Interviewer: The target is an invasion protein from Betaproteobacteria: MKRSTKALLAAAALAIAGQAHAMCFKEAAERYKVSEALLRAIAKTESNFNPKALNRNSNGTEDIGVMQINSSWLPTLAQFGIGREQLKDPCTNVNIGAWVLANNIARHGETWRAVGAYNAATPSKQVVYVEKVWLNSIKLKKNGTP

The starting antibody Fv, numbered sequentially along each chain, is: VH: QVQLQESGPGLVAPSQSLSITCTVSGFSRTSYVINWVRQPPGKGLEWLGMILDNGDTQYNSALKSRLSISKDNSKSQVFLKMNSLHTDDTARYYCARLRLFGFDYWGQGTTVTVSS VL: DIVLTQSPASLSASVGETVTITCRASGNLYDLVAWYQQKQGKSPQLLVYYANSLADGVPSRFSGSGSGTQYSLKINSLQPDDFGSYYCQHLDTEPMTFGGGTKLEIK

Here is the predicted structure of the unmutated complex.
């Protein structure tokens, strides 16, 4: 099932217009029809829930915020009023992460391989990443996180 | 070299408790996720539970009320305890490492016989 | 709980033959499936993880495939060393479970 990229980005822009709260995992999961538990596991894996996380990659791009959104998305996001500073907002960041995950699911199917594509291009790096997300999902469940 | 070694009591009476120790060597103790598996004589494999690097556990739902898994990181040991033993608990008990969605290293197993 | 139905429960085949063992799940496993070989009197050994990745040192005549609720282990060109029991396992949900096993006897 394919989703319109513009429609999904428009929904993310509306979420930014609302008052910022912690990280909006439930709202983002509902909007993009992805698992809230999975989004939280990705956030823990990517930044340990740190909305100020910033990492520079060797190719000159950056990974920004709680979901580590790669700066290569910025030209696309700019069409919807979402710039680098807006990505630092936790709720915006989680919504864009959910949107990226939803795109991966559309391309790869509803499998853990779509999760692997969130972080890495090569199959061997993807399986390592998927294991980390999976272990974190178990840890979050034991701590009472849905 | 990664090694896992089980040690247990051998023979145990019904209604008593079973304690088995898995000693882990050859990799970082912070990176090991250990699973317990048993195999009754002539039968298949049954997963019992696991313990993650942070101590969180999951258990086989059919056995959950009788199982406890714990660890001592300073000794690189993982422990399996099973209460209220029955003769059907007679099996070879294994510990195994989970990595990349497979149990890539197994101990030799230790046989536990539950008999009066 | 996910139920794994492994088939056949036993089979006999000659050296040089190709065999396929199947594992059917009561729900989607999202490719988190492993396959093990157990020779008589020994511990299980990992053959395949993540549905279709070969473990280190496993001969390329072993292969895993499948998706969703159905997964298979294929053994090409059977060797005398291949006899024993084979188990599938899912790892996606609590509890992890093993299939009932397939006993492979080589004529």
């Amino acid at each position: 099932m394919k989703r319109s990229t513009k429609a999904l980005l428009a929904a993310a822009a509306l979420a930014i217009a609302g008052q910022a709260h912690a990280m909006c995992f439930k709202e983002a999961a509902e909007r993009y029809k992805v698992s809230e538990a999975l989004l939280r596991a990705i956030a823990k894996t990517e930044s340990n829930f740190n909305p100020k996380a910033l990492n520079r990659n060797s190719n000159g791009t950056e990974d920004i915020g709680v979901m580590q959104i790669n700066s290569s998305w910025l030209p696309t996001l700019a069409q919807f009023g979402i710039g680098r500073e807006q990505l630092k907002d936790p709720c915006t960041n989680v919504n864009i992460g959910a949107w990226v995950l939803a795109n991966n699911i559309a391309r790869h199917g509803e499998t853990w391989r779509a999760v692997g594509a969130y972080n890495a291009a090569t199959p061997s790096k993807q399986v390592v990443y998927v294991e980390k997300v999976w272990l974190n999902s178990i840890k979050l469940k034991k701590n009472g996180t849905p | 070299q990664v090694q896992l070694q089980e040690s247990g009591p051998g023979l145990v009476a019904p209604s008593q408790s079973l304690s088995i120790t898995c000693t882990v060597s050859g990799f970082s103790r912070t990176s090991y996720v250990i699973n317990w598996v048993r195999q009754p004589p002539g039968k298949g494999l049954e997963w019992l539970g696991m313990i993650l690097d942070n101590g969180d556990t999951q258990y086989n739902s059919a056995l959950k009320s009788r199982l406890s898994i714990s660890k001592d990181n300073s000794k690189s040991q993982v422990f399996l305890k099973m209460n209220s033993l029955h003769t059907d608990d007679t099996a070879r008990y294994y510990c195994a490492r989970l990595r990349l969605f497979g149990f890539d290293y197994w101990g030799q197993g230790t046989t536990v016989t539950v008999s009066s | 709980d996910i139920v794994l139905t492994q088939s056949p429960a036993s089979l006999s085949a000659s050296v040089g033959e190709t065999v396929t063992i199947t594992c059917r799940a009561s729900g989607n496993l999202y490719d988190l499936v492993a396959w093990y070989q157990q020779k008589q009197g020994k511990s299980p050994q990992l053959l395949v993880y993540y549905a279709n990745s070969l473990a280190d040192g496993v001969p390329s005549r072993f292969s895993g495939s499948g998706s969703g609720t159905q997964y298979s282990l294929k053994i090409n060109s059977l060797q005398p060393d291949d006899f024993g029991s084979y188990y599938c396992q899912h790892l996606d949900t609590e509890p992890m479970t093993f299939g009932g096993g397939t006993k492979l006897e080589i004529k």

Designer: Every structure and binding effect we discuss is computed, not measured.

Interviewer: Does heavy T57L + light A51P improve binding, or is it a liability?

Designer: It's a predicted liability, so the starting design remains our reference. The backbone of heavy T57 hydrogen-bonds to target K142, whereas the leucine only grazes that lysine. Light position 51 hardly reaches target R113 as either alanine or proline. The lost bond may matter, though proline could also strain its loop.

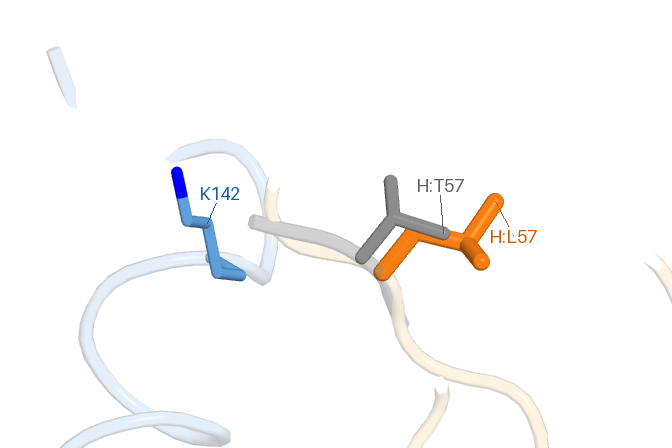
Heavy T57L beside target K142, with the old side chain gray, the new one orange and target residues blue. Dashes in these pictures mark polar contacts in a single prediction; the description keeps to bonds found in a majority of the models.

Interviewer: Might heavy N54T + light M96V be expected to bind more poorly?

Designer: Yes, much poorer binding is expected. Heavy N54 rests against target K139, but threonine scarcely reaches it, and neighboring heavy D53 loses its salt bridge to that lysine. Light M96 lies against target W134, a contact the shorter valine doesn't keep. Either replacement could be responsible.

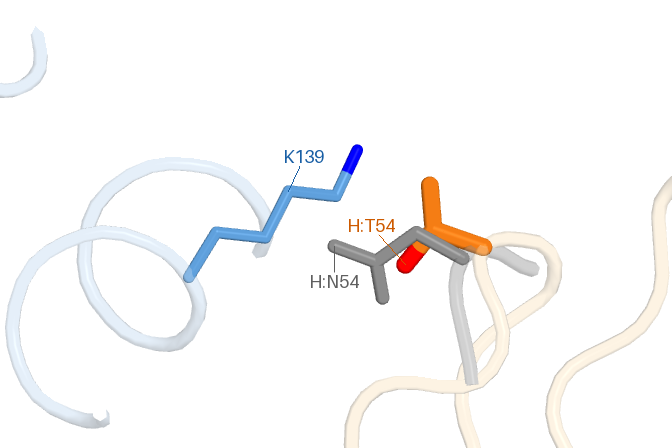
Heavy N54T with target K139.

Interviewer: What is the net effect of altering the reference to give heavy D53W + light M96R?

Designer: A large predicted loss. The variant has no reliable bound pose, so I can only reason from the old contacts. Tryptophan removes the negative charge paired with target K139, and arginine puts a positive charge where nonpolar methionine meets target W134.

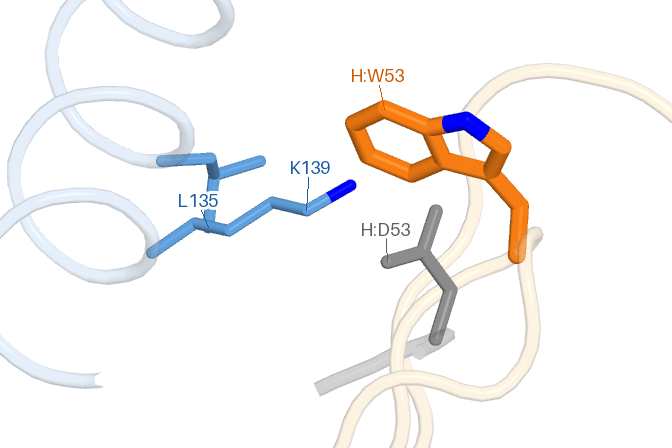
Heavy D53W with target L135 and K139.

Interviewer: Does light D31I + light Y50K help binding or hurt it?

Designer: It is predicted to hurt badly. In the reference, light D31 forms a salt bridge with target R113, while light Y50 lies against target R113 and V127. The variant's placement is uncertain, but removing an acid and adding a lysine near an arginine plausibly turns attraction into repulsion.

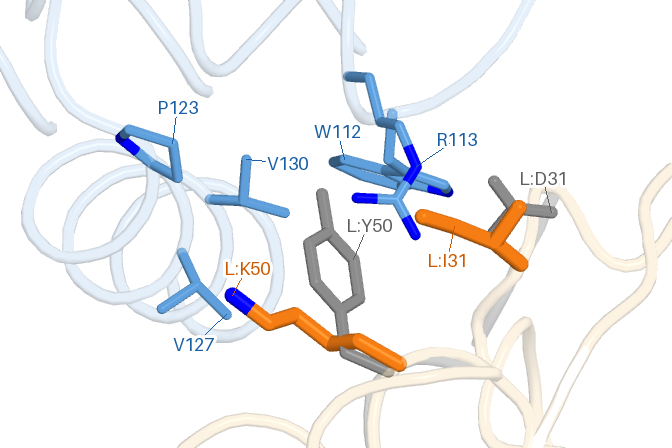
Light D31I + light Y50K laid onto the reference's pose, with target W112, R113, V127 and V130.

Interviewer: Should we expect poorer binding from heavy F101L + light T93I?

Designer: No; it should bind better, and it becomes the reference. Heavy L101 keeps the phenylalanine's contacts with target V127, V130 and E131, gives up target W134, and hydrogen-bonds through its backbone to E131. Light I93 settles against target I138, where threonine has no lasting contact, although heavy L52 loses touch with that residue. Light Y30 and Y50 also gain hydrogen bonds to the target's backbone. Pairing two isoleucines makes hydrophobic sense, but neither replacement can take the credit alone.

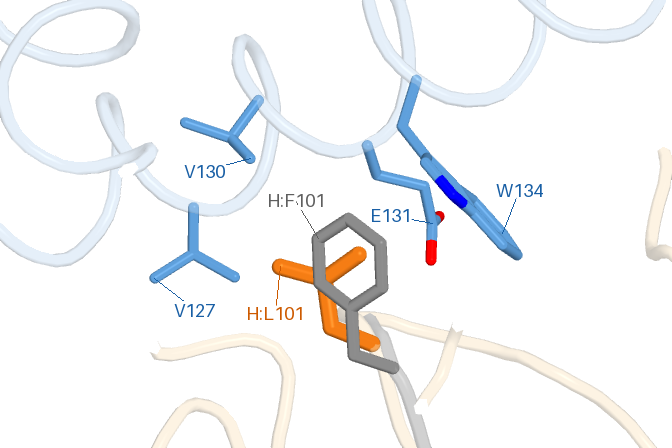
Heavy F101L with target V127, V130, E131 and W134.

Interviewer: What is the net effect of heavy L101F + light N52T?

Designer: A large net loss in modelled binding. The restored phenylalanine regains target W134 but lacks the leucine's contact with target V127 and its backbone bond to target E131. Light N52 hydrogen-bonds to target R113, which threonine fails to hold. Elsewhere, light Y30 loses its backbone bond with target W112, so the disturbance spreads beyond the replaced positions.

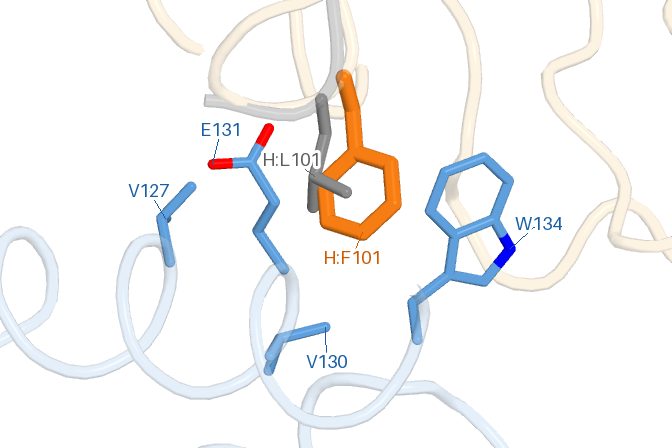
Heavy L101F with target V127, V130, E131 and W134.

Interviewer: Is heavy D56R + light D92F an improvement or a liability?

Designer: A serious liability, by prediction. Heavy D56 sits against target K142 and hydrogen-bonds to target N143. Arginine instead bonds to the backbone of target I138 and K139 and stretches along the target's tail, while heavy T57 loses its bond to target K142. Light position 92 stays at the fringe of the interface. Despite the new contacts, a positive charge may be ill suited to this lysine-rich stretch.

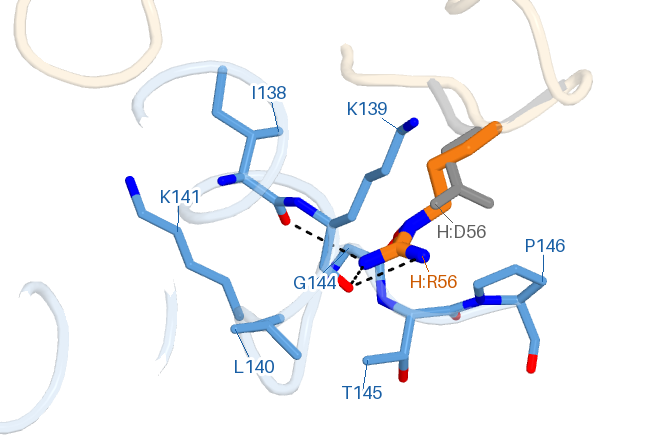
Heavy D56R with target I138 through K141 and G144 through P146.

Interviewer: Might heavy R99L bind the target more poorly?

Designer: No; better binding is expected, and this is the new reference. Both side chains only brush target E131, so direct contact doesn't explain the gain. Elsewhere, heavy L52 returns to target I138, light N28 hydrogen-bonds to the backbone of target E110, and light D31 closes against target R113. The leucine may act indirectly, by changing how the loops sit.

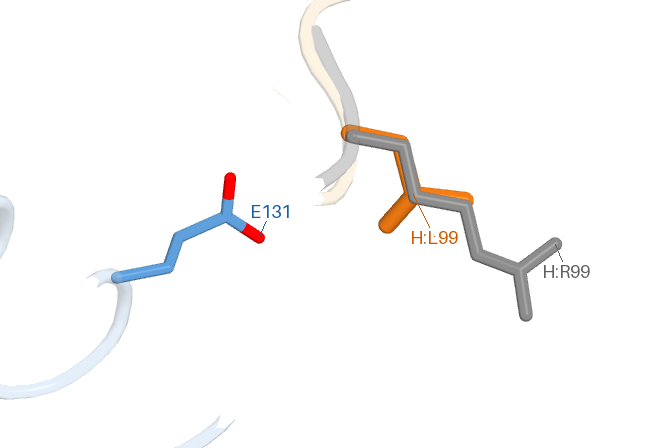
Heavy R99L with target E131.

Interviewer: What does heavy Q58N do to binding on balance?

Designer: No net effect is predicted, so the reference stands. The glutamine leans on target I138, which the shorter asparagine hardly reaches, and heavy L52 slips off target L135 and I138. That part of the packing appears to tolerate some loosening.

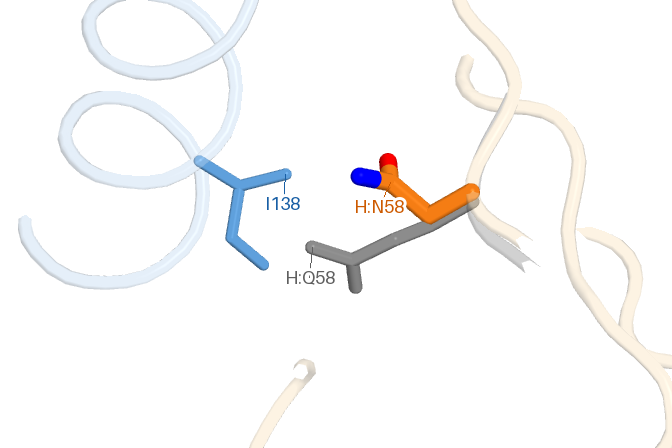
Heavy Q58N with target I138.

Interviewer: Does heavy T30N + light P95Q improve binding, or is it a liability?

Designer: It improves predicted binding, and both replacements join the reference. Neither position holds a steady contact with the target, before or after. However, heavy Q58 gains a hydrogen bond to target K142, and target W134 gains packing from heavy L101 and a hydrogen bond from the backbone of light L91. Some contacts go, including heavy L101 with target V127 and light L32 with target W134. Removing proline might let its loop settle differently, but the cause is unresolved.

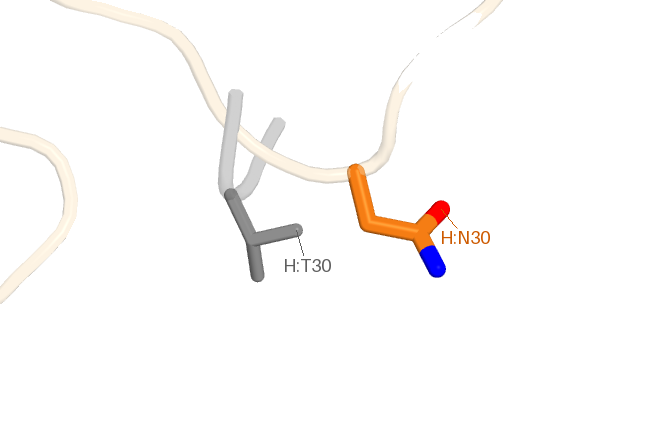
Heavy T30N, with no target residue near enough to be drawn.

Interviewer: Would you expect heavy L101R + light Y50W to bind more poorly?

Designer: Yes, it should bind far more poorly. Heavy L101 nestles among target V130, E131 and W134, and light Y50 covers target R113, V127 and V130. No dependable pose emerges for the variant. I infer that this largely nonpolar patch has trouble accepting the new charge, the bulkier ring, or both.

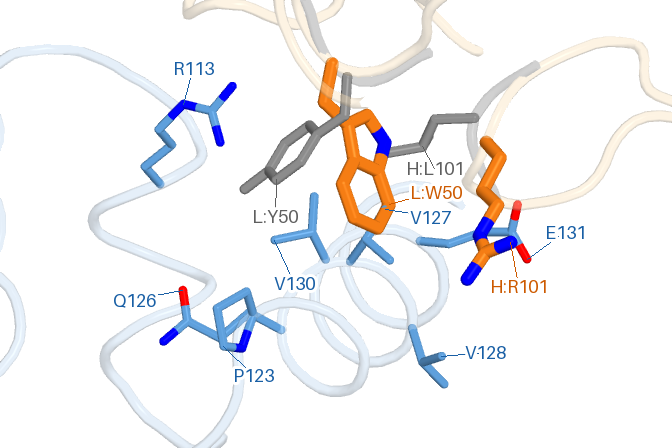
Heavy L101R + light Y50W laid onto the reference's pose, with target residues including R113, V127, V130 and E131.

Interviewer: What is the net effect of light N52Q?

Designer: Essentially none in the prediction, and the reference keeps asparagine. The longer glutamine trades a hydrogen bond to target R113 for packing against it. That suggests the loss of this bond is not enough to explain the earlier result for heavy L101F + light N52T.

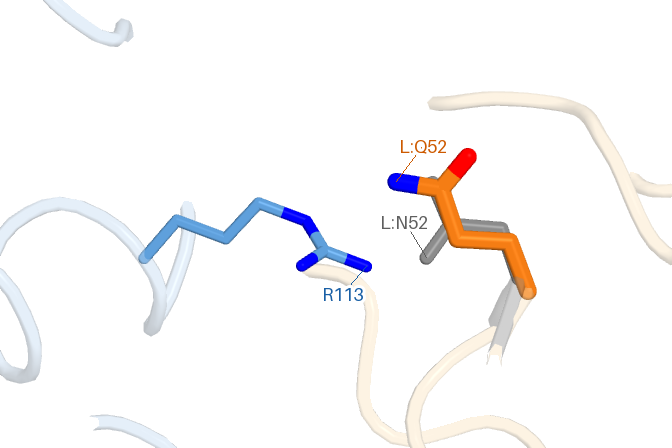
Light N52Q with target R113.

Interviewer: Does heavy L98N strengthen binding or weaken it?

Designer: Neither; it's predicted to be neutral, and it isn't carried forward. The leucine presses against target W134, whereas asparagine only skims target E131 and W134. Heavy L101 also loses its backbone bond to target E131. Other binder residues surround the tryptophan, which may be why this contact can be spared.

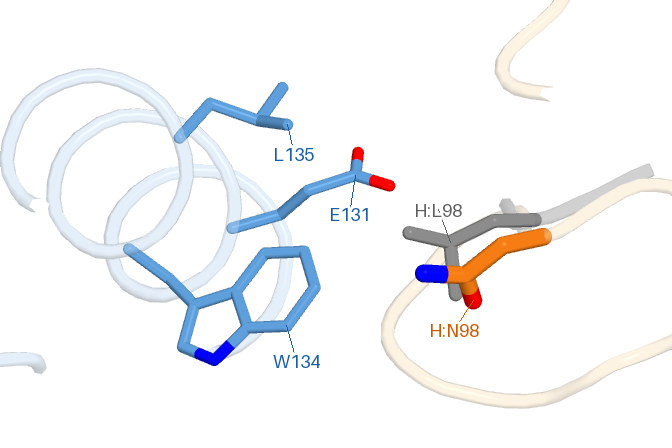
Heavy L98N with target E131, W134 and L135.

Interviewer: Might light Y49G + light Y50Q be expected to bind less well?

Designer: Yes, far weaker binding is expected. Light Y49, a framework residue, lies against target V127, next to where light Y50 spans target R113, V127 and V130. The variant can't be placed with confidence, but removing both rings probably leaves those valines poorly covered.

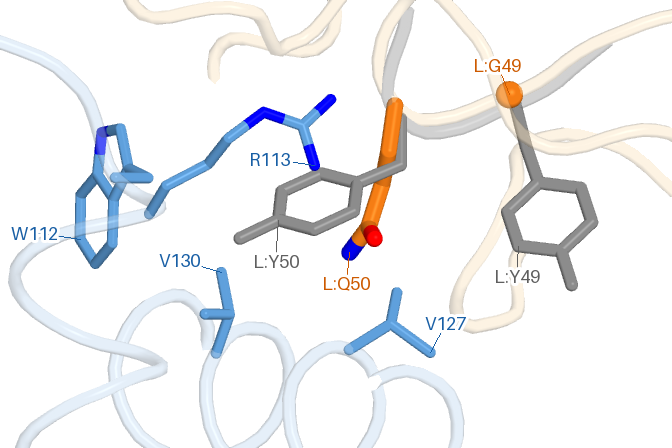
Light Y49G + light Y50Q laid onto the reference's pose, with target W112, R113, V127 and V130.

Interviewer: What is the overall effect of heavy V33T + light Y30F?

Designer: No net change in computed binding, so the reference stays. Heavy position 33 makes only glancing contact with target L135 either way. Light F30 reproduces the tyrosine's packing along target E110, T111 and W112, as well as its backbone hydrogen bonds. The ring and backbone seem to do the work, with little need for the hydroxyl.

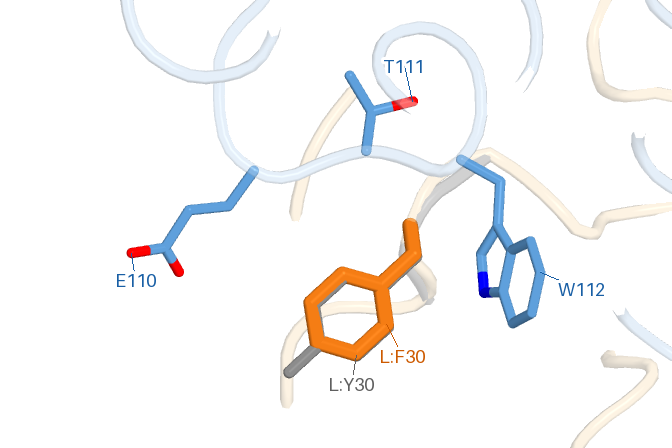
Light Y30F with target E110, T111 and W112.

Interviewer: Does heavy D53S + light Y50L improve binding, or is it a liability?

Designer: It's a predicted liability. Serine gives up the salt bridge to target K139, and heavy N54 comes away from that lysine too. Light L50 still meets target R113 and V127, but loses target V130 and the backbone bond to R113. Hydrogen bonds from light N28 and Y30 to target E110 and T111 also disappear. Both the missing charge and the smaller side chain could contribute.

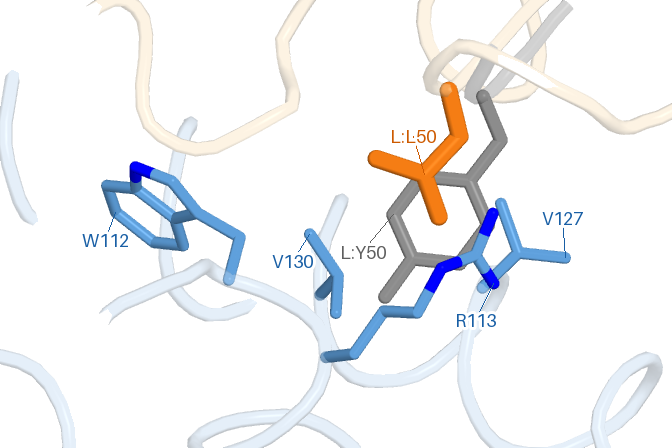
Light Y50L with target W112, R113, V127 and V130.

Interviewer: Which design comes out best overall?

Designer: The reference carrying heavy T30N + heavy R99L + heavy F101L + light T93I + light P95Q. It is predicted to bind far better than the starting design, with a confidently modelled interface. Its sequence is: VH: QVQLQESGPGLVAPSQSLSITCTVSGFSRNSYVINWVRQPPGKGLEWLGMILDNGDTQYNSALKSRLSISKDNSKSQVFLKMNSLHTDDTARYYCARLLLLGFDYWGQGTTVTVSS VL: DIVLTQSPASLSASVGETVTITCRASGNLYDLVAWYQQKQGKSPQLLVYYANSLADGVPSRFSGSGSGTQYSLKINSLQPDDFGSYYCQHLDIEQMTFGGGTKLEIK

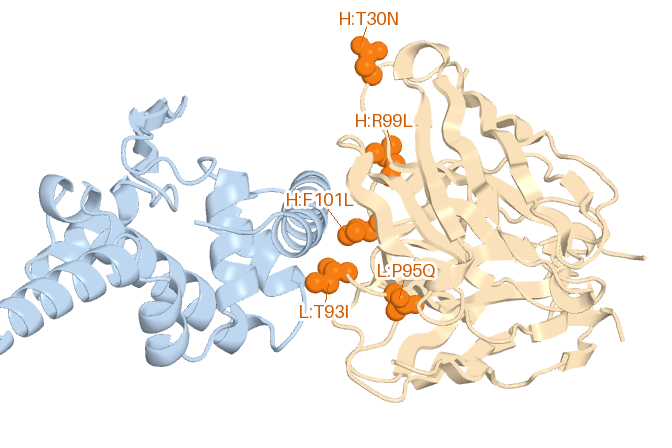
The whole final complex, with the target pale blue, the binder pale orange and side chains that differ from the start as orange spheres.

Interviewer: What does this target want from a binder?

Designer: The predictions favor a nonpolar center flanked by acids. In the center, heavy L101, light I93 and light M96 gather around target W134, while the rings of light Y49 and Y50 cover target V127. Light position 30 lies along target E110 to W112, where tyrosine and phenylalanine serve about equally. On the flanks, heavy D53, light D31 and light E94 pair with target K139, R113 and K141 respectively, and heavy D56 and T57 hold target K142. Away from close contact, leucine is favored over arginine at heavy position 99.

They disfavor variants that remove the acids facing target K139 or R113, add positive charge at the interface, or replace light Y50 or M96. Those warnings all come from paired replacements, so each position's share is uncertain. There appears to be more freedom at heavy positions 58 and 98 and light position 52, where the single replacements leave predicted binding about the same.